# Side-chain changes in a minibinder against a DUF6265 protein

Our target is a DUF6265 domain-containing protein from Maricaulis.

Target sequence: MTYAILALALMVQSAEAEPVDAGILEQLAWMEGCWRADGFAGEMSECWMRTQSGELVGAFQYSAQGTLQFTEMLMIGTNAEGEFGYHVKHFNRDFTGWESQNEQVTFDYRQISETRIEFRGLVLEFDGPHAFTARLDMRQRDGSLTTEVFEFSRISP

Starting minibinder sequence: MKTKKELKEELKKAKSLEEAEEAVDEYEEANEDAEEDKKVLMVKYLEQPNGSIVLMVIFNNGEFIPALLP

The predicted pose of the binder on its target:
């Protein structure tokens, strides 16, 4: 008798557990809104919003000497490859991308605690409702890693 | 002297980290006596899981020149 077995199998598949990242994304409610920081002799700002399915998406700009240098599209969530993390694509002022069409920079999720989230090479730390710190590891010419620190302040309405 | 535009065009053509670093070295040599705003502050990069590299040349005045390296 085949119908009851098939129906049960389909019900089991549809009742799969929620992705573990949903709880992590809820803990990042503090990121929503707009933020500003200085860095590299210029200035940056970014704004984060929440999608209906719970991802955090954002836009970032960096300017120097009063001139926009580049922008970023940002997502904290699971990409099409199934990787949960902090994902970035960079764009020039003419909207040509730095990455290939089907690629992005990804900082894989590692862990979260009450005041910080750690990705591979990127740490975001909540410093109260009006500030957070980003620590970004970057390679330099000699192959070693350095950590760039950006202190973001919330842009108040 | 070399311009930032010339460096940007050379970095677009680079096929490796070695070629990109040679382009930066040539730019730096050509601009040893230039104003601080034309001088390179640092060169940084991020490696993607697929092995490609996003390289960034950062200048003393905060300008960025990027390159994507396979």
């Amino acid at each position: 008798m085949t119908y009851a077995i098939l129906a049960l199998a389909l019900m089991v598949q549809s009742a799969e557990a929620e992705p573990v990242d949903a709880g992590i994304l809820e803990q990042l409610a503090w990121m929503e809104g707009c933020w500003r920081a200085d860095g590299f002799a210029g200035e940056m700002s970014e704004c984060w919003m929440r999608t209906q399915s719970g991802e955090l998406v954002g836009a970032f700009q960096y300017s120097a000497q009063g001139t926009l240098q580049f922008t970023e599209m940002l997502m904290i969530g699971t990409n099409a490859e199934g990787e949960f993390g902090y994902h970035v694509k960079h764009f020039n002022r003419d909207f040509t991308g730095w990455e290939s069409q089907n690629e992005q920079v990804t900082f894989d999720y590692r862990q979260i605690s009450e005041t910080r989230i750690e990705f591979r090479g990127l740490v975001l730390e909540f410093d109260g409702p009006h500030a957070f710190t980003a620590r970004l590891d970057m390679r330099q010419r000699d192959g070693s890693l350095t950590t760039e620190v950006f202190e973001f302040s919330r842009i108040s309405p | 002297m070399k311009t930032k535009k010339e460096l940007k065009e050379e970095l677009k053509k680079a096929k490796s980290l070695e070629e990109a670093e040679e382009a930066v070295d040539e730019y730096e040599e050509a601009n040893e006596d230039a104003e601080e705003d034309k001088k390179v502050l640092m060169v940084k990069y991020l490696e993607q899981p697929n092995g490609s590299i996003v390289l960034m040349v950062i200048f003393n005045n905060g300008e960025f020149i990027p390159a994507l390296l396979p």

All the structures and binding effects we discuss are computed predictions, not measurements.

## Design 1: L46A

Against the target, L46A is predicted to perform worse than the starting sequence, our first baseline. The binder's L46 sits on strand 1 and rests against target F107 and M138. Alanine keeps no steady contact there, probably because a lone methyl group cannot reach this hydrophobic patch. We stay with leucine.

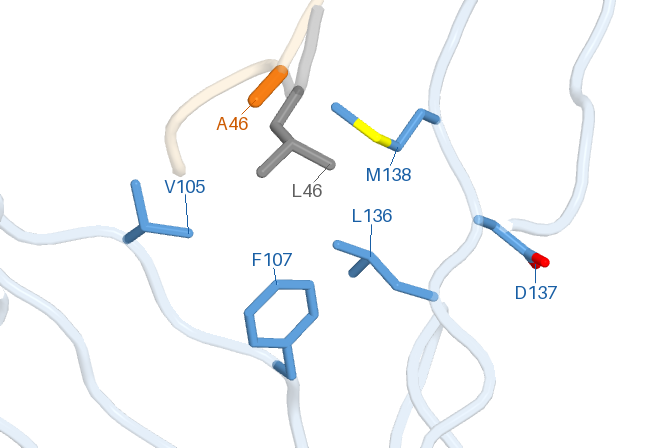
L46A beside target F107, L136 and M138, with the old side chain in gray, the new one in orange and target residues in blue. Throughout, dashed lines are the polar contacts of just the one model drawn; the text follows the consensus of the predictions, so the two can differ.

## Design 2: F64N

The F64N variant's affinity is estimated to be far lower than the baseline's. On binder strand 3, F64 meets three aromatic target residues, F40, Y62 and F70. With asparagine, the complex cannot be modelled reliably, so we have no new contacts to read. A polar amide plausibly suits those rings poorly, and the baseline stands.

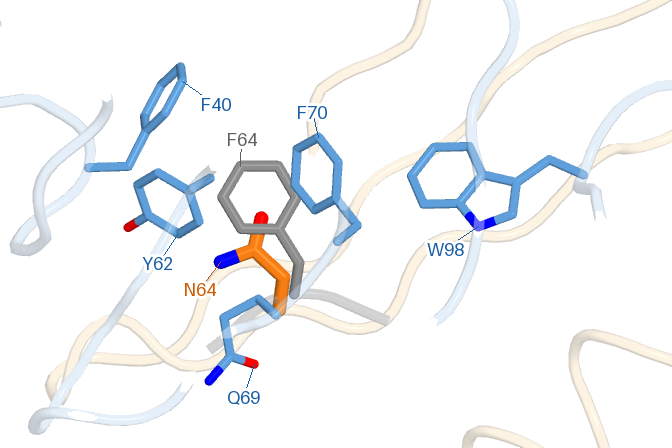
F64N among target F40, Y62, F70 and W98.

## Design 3: F64D

Compared with the baseline, F64D produces looser predicted binding. Aspartate touches and hydrogen-bonds to target Y62, but gives up F40 and F70, and the whole binder shifts. Some contacts appear elsewhere, while others vanish, including the hydrogen bond from binder K44 to target T146. Placing a charge against an aromatic surface likely costs more than the new bond returns. We leave this change behind.

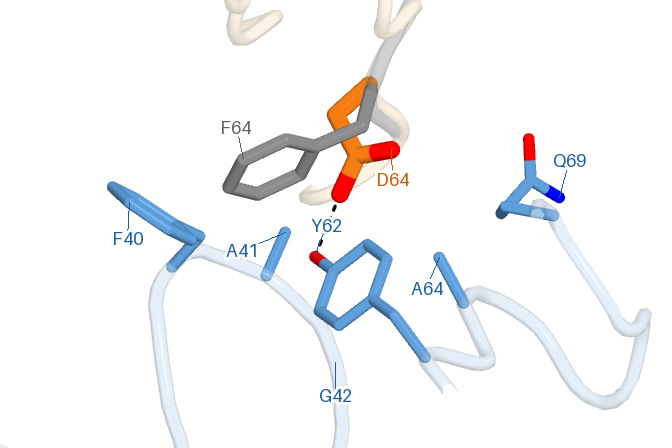
F64D near target F40, Y62 and Q69, with the old binder laid onto the new pose.

## Design 4: F64V

Introducing F64V greatly increases the binder's predicted affinity over the baseline. Valine keeps target Y62 and F70, trades F40 for W98, and gains a backbone hydrogen bond to target Q69. Meanwhile, binder N61 loses its backbone bond to target Q65.

Why might valine succeed where asparagine and aspartate fall short? It is nonpolar, and its compact, beta-branched shape favors a strand, which may let the backbone settle against the target better than phenylalanine allows. This becomes our baseline.

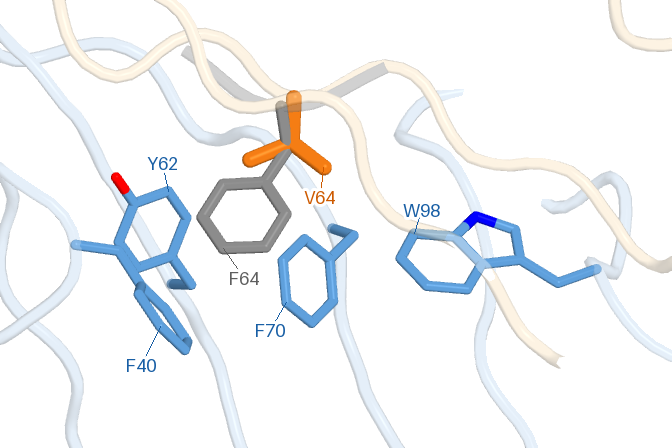
F64V with target F40, Y62, F70 and W98.

## Design 5: G62Y

The G62Y variant is expected to bind much less tightly than the baseline. The binder's glycine, on strand 3, makes a backbone hydrogen bond to the target's own Y62. The incoming tyrosine keeps that bond and adds contact with target F40 and A41, so the contacts do not explain the loss. Perhaps the backbone here needs a shape that glycine adopts more easily. Glycine stays.

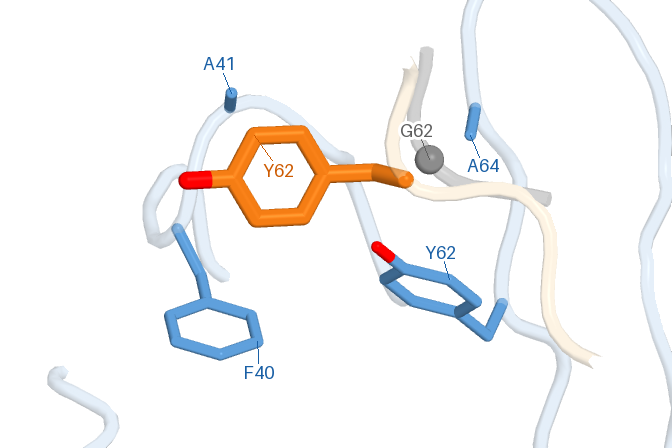
Binder G62Y next to target F40, A41, Y62 and A64.

## Design 6: Q48Y

Against the target, Q48Y performs worse than the baseline in the predictions. Glutamine, on binder strand 1, lies against target V105. Tyrosine retains that contact, reaches target Q104 and E99, and hydrogen-bonds to the latter. But look at its neighbor: binder L46 leaves target F107 and M138 for W98. That lost packing, which recalls L46A, may outweigh the gains. We keep glutamine.

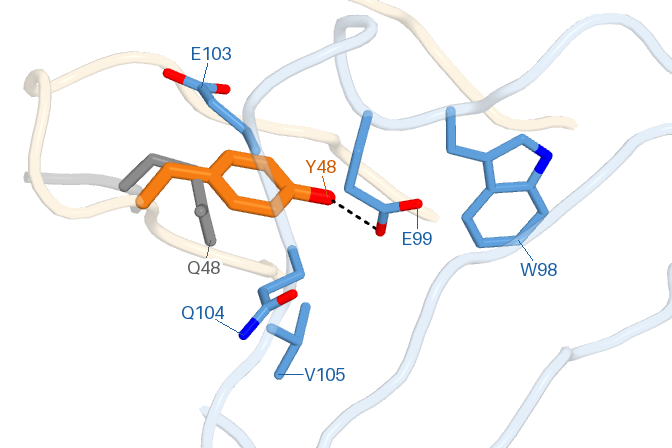
Q48Y near target E99, Q104 and V105, with the old binder superimposed on the new pose.

## Design 7: D37P

The D37P variant's affinity is estimated to be close to the baseline's. This binder loop residue only grazes target Q65 as aspartate, and as proline it has no lasting contact. There seems to be little to lose by removing the charge, or to gain by stiffening the loop. The baseline is unchanged.

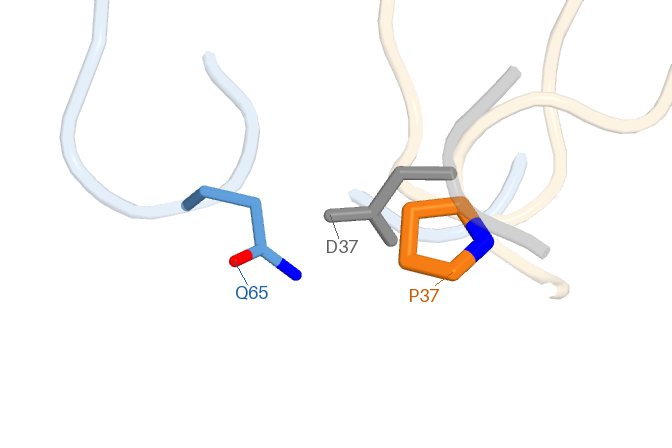
D37P shown with target Q65.

## Design 8: P66A

Set against the baseline, P66A gives looser computed binding. Proline on binder strand 3 sits against target W98, and so does alanine, so the contacts alone do not account for the difference. Proline's ring may cover more of the tryptophan, or hold the backbone in a useful shape. We retain it.

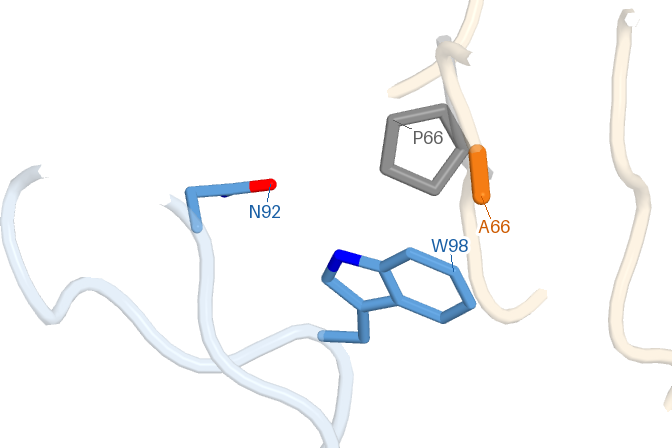
P66A beside target N92 and W98.

## Design 9: E63D

Introducing E63D lowers predicted affinity relative to the baseline. Glutamate on binder strand 3 leans on target Q69, whereas aspartate, with the same charge and one carbon fewer, hydrogen-bonds to it. That exchange offers no obvious reason for a loss. One possibility is that aspartate is generally less comfortable in a strand. We do not carry it forward.

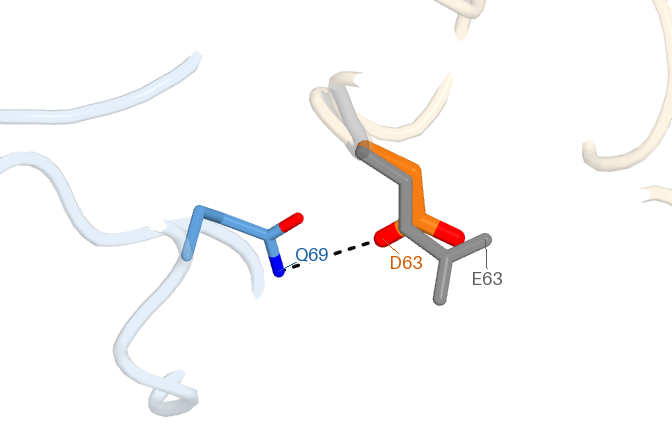
E63D alongside target Q69.

## Design 10: K44L

The K44L variant is predicted to bind far less tightly than the baseline. Lysine on binder strand 1 contacts target M138, hydrogen-bonds to T146 and forms a salt bridge with E148. Leucine touches target F40, M138 and E148, but can make neither polar interaction. The likely problem is that an acidic target residue now faces a hydrocarbon in place of its positive partner. Lysine remains.

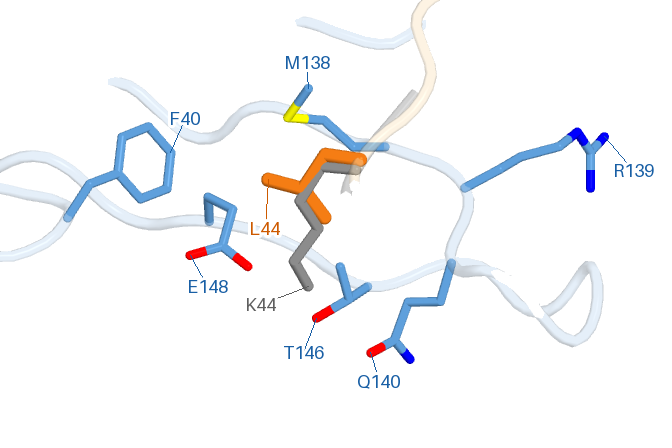
K44L among target F40, M138, T146 and E148.

## Design 11: E63N

Against the target, E63N is computed to perform far worse than the baseline. Like aspartate, asparagine replaces glutamate's packing against target Q69 with a hydrogen bond. Both short polar residues tend to be poor strand formers, which could be their shared weakness, though the contacts do not tell us why asparagine costs more. We stay with glutamate.

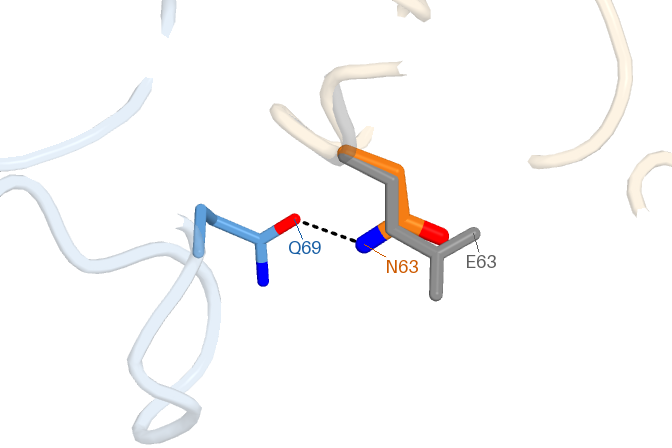
E63N shown with target Q69.

## Design 12: L46I

The L46I variant's affinity is estimated to be higher than the baseline's. Isoleucine preserves leucine's contacts with target F107 and M138 and adds L136. Taken with L46A, this suggests that the patch needs hydrophobic bulk and also responds to its shape. Branching nearer the backbone may suit binder strand 1 as well. L46I joins F64V in the baseline.

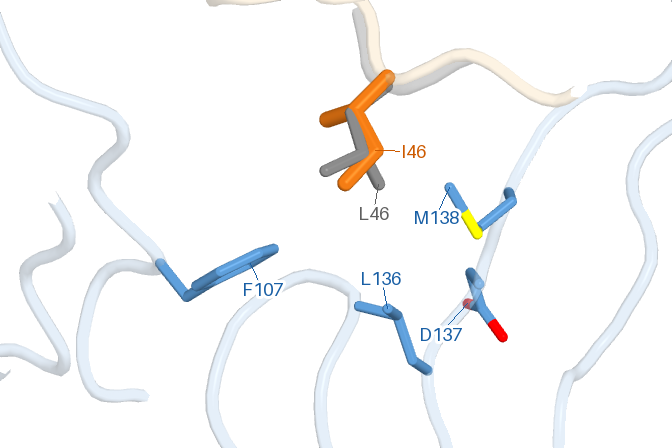
L46I against target F107, L136 and M138.

## Design 13: L68Y

Compared with the baseline, L68Y produces tighter predicted binding. Leucine on binder strand 3 touches only target E99. Tyrosine spreads along that target loop, meeting W98, E99, S100 and E103, and hydrogen-bonds to E103. The broader ring, the hydrogen bond or both could be responsible. We carry L68Y into the baseline.

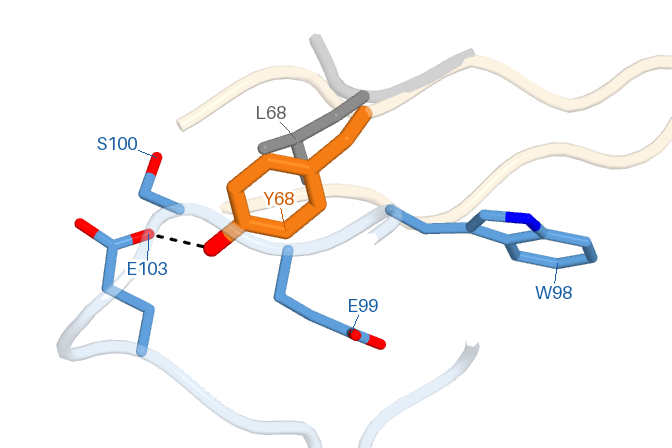
L68Y beside target W98, E99, S100 and E103.

## Design 14: Y68F

Introducing Y68F leaves predicted affinity about level with the baseline. Phenylalanine lacks only tyrosine's hydroxyl, and it loses the hydrogen bond to target E103 while covering the same loop residues. We can infer that the aromatic ring supplies most of the advantage over leucine. Tyrosine stays in place.

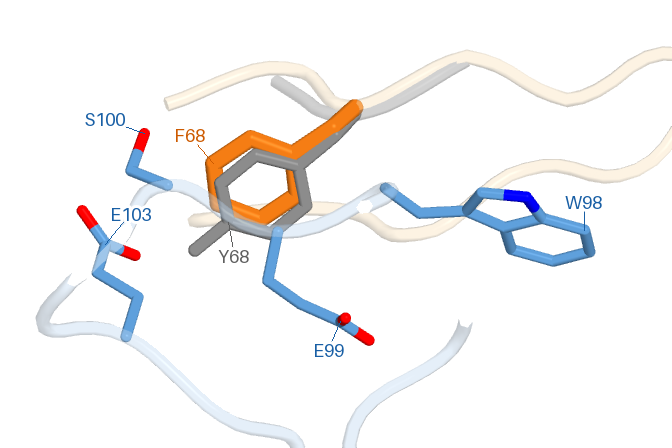
Y68F with target W98, E99, S100 and E103.

## Design 15: M56Y

The M56Y variant is expected to bind about as tightly as the baseline. From binder strand 2, methionine reaches target F40, F70, W98 and M138. Tyrosine keeps the last two and hydrogen-bonds to target H90, but loses both phenylalanines, and binder V64 loses touch with target W98. Gains and losses appear to cancel, so we keep methionine.

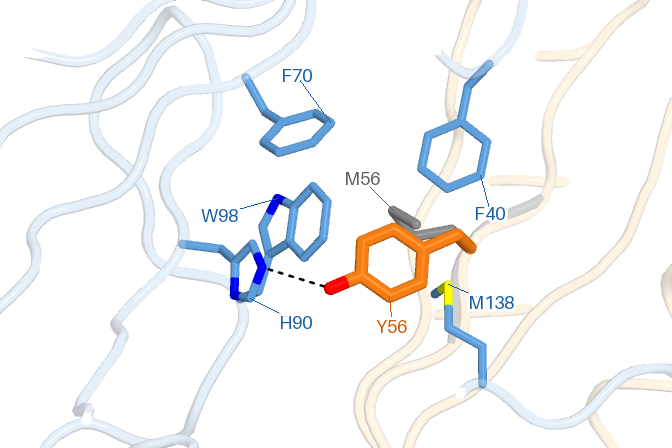
M56Y among target F40, F70, H90, W98 and M138.

## Design 16: E63A

Against the target, E63A is predicted to perform on par with the baseline. Where glutamate rests on target Q69, alanine merely brushes that residue and target A64. So glutamate's charge and packing seem dispensable, at least in this baseline. That points to aspartate and asparagine bringing a penalty of their own, perhaps in backbone preference. Glutamate remains.

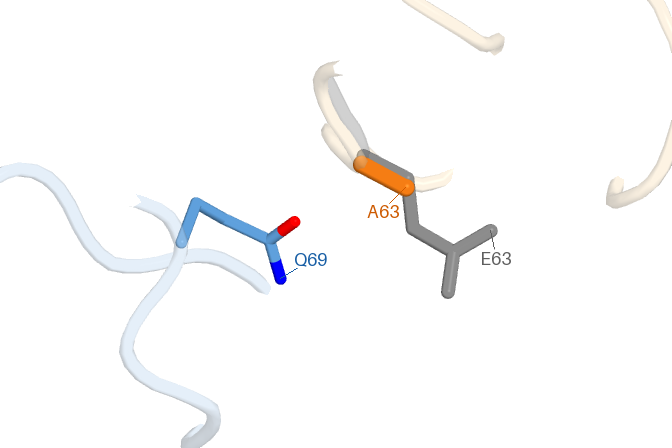
E63A next to target Q69.

## Design 17: N61D

The N61D variant's estimated affinity is similar to the baseline's. In the current complex, this binder loop asparagine makes only glancing contact with target A41, A64 and Q65. Aspartate skims the last two, and such a peripheral position apparently tolerates the added charge. We keep asparagine.

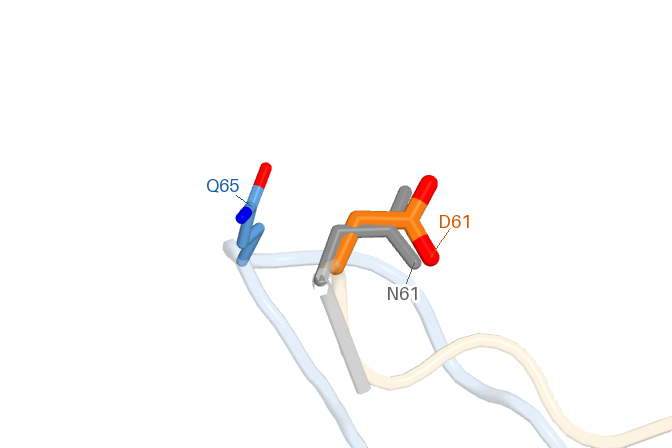
N61D near target Q65.

## Design 18: V43P

Relative to the baseline, V43P produces looser modelled binding. On binder strand 1, both residues touch target R141, but other contacts slip. Binder V24, M42 and M56 lose target R141, F40 and M138 respectively, although binder N61 regains its bond to target Q65. Proline restricts the backbone and lacks an amide hydrogen, so it may distort the strand. Valine stays.

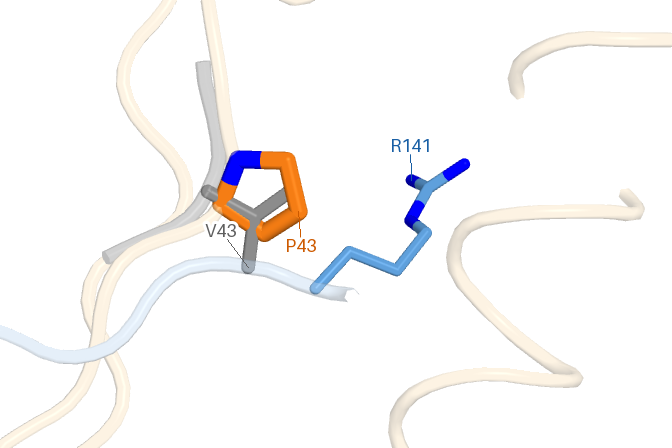
V43P beside target R141.

## What this target wants from a binder

Our best design overall is F64V/L46I/L68Y, which is predicted to bind far better than the starting sequence and has a confidently modelled interface.

Final sequence: MKTKKELKEELKKAKSLEEAEEAVDEYEEANEDAEEDKKVLMVKYIEQPNGSIVLMVIFNNGEVIPAYLP

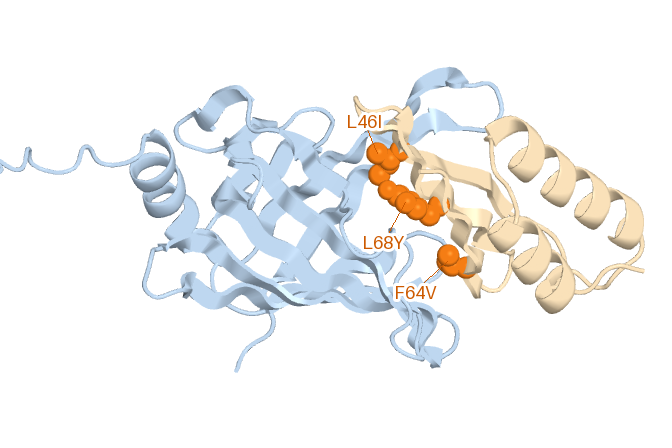
The whole final complex, with the target in pale blue, the binder in pale orange and the F64V/L46I/L68Y side chains as orange spheres.

The predictions favor a hydrophobic center with well-fitted side chains. That means a compact valine at binder position 64 against target Y62, F70 and W98, and isoleucine at 46 against target F107, L136 and M138. At binder position 68, they favor an aromatic ring along the target's W98 loop, with the hydroxyl optional. Binder position 56 accepts methionine or tyrosine.

Around that center, they favor keeping binder K44 paired with target T146 and E148, and retaining binder V43, Q48, G62 and P66. The modelled interface also includes salt bridges from binder D25 and E28 to target R141, and a backbone bond from binder Y45 to target R139, though none of these binder positions is varied here.

Finally, the predictions argue against alanine at binder position 46, aspartate or asparagine at 63 or 64, proline at 43, and tyrosine at 48 or 62. Extra contacts seem to help only when the backbone and neighboring side chains can accommodate them.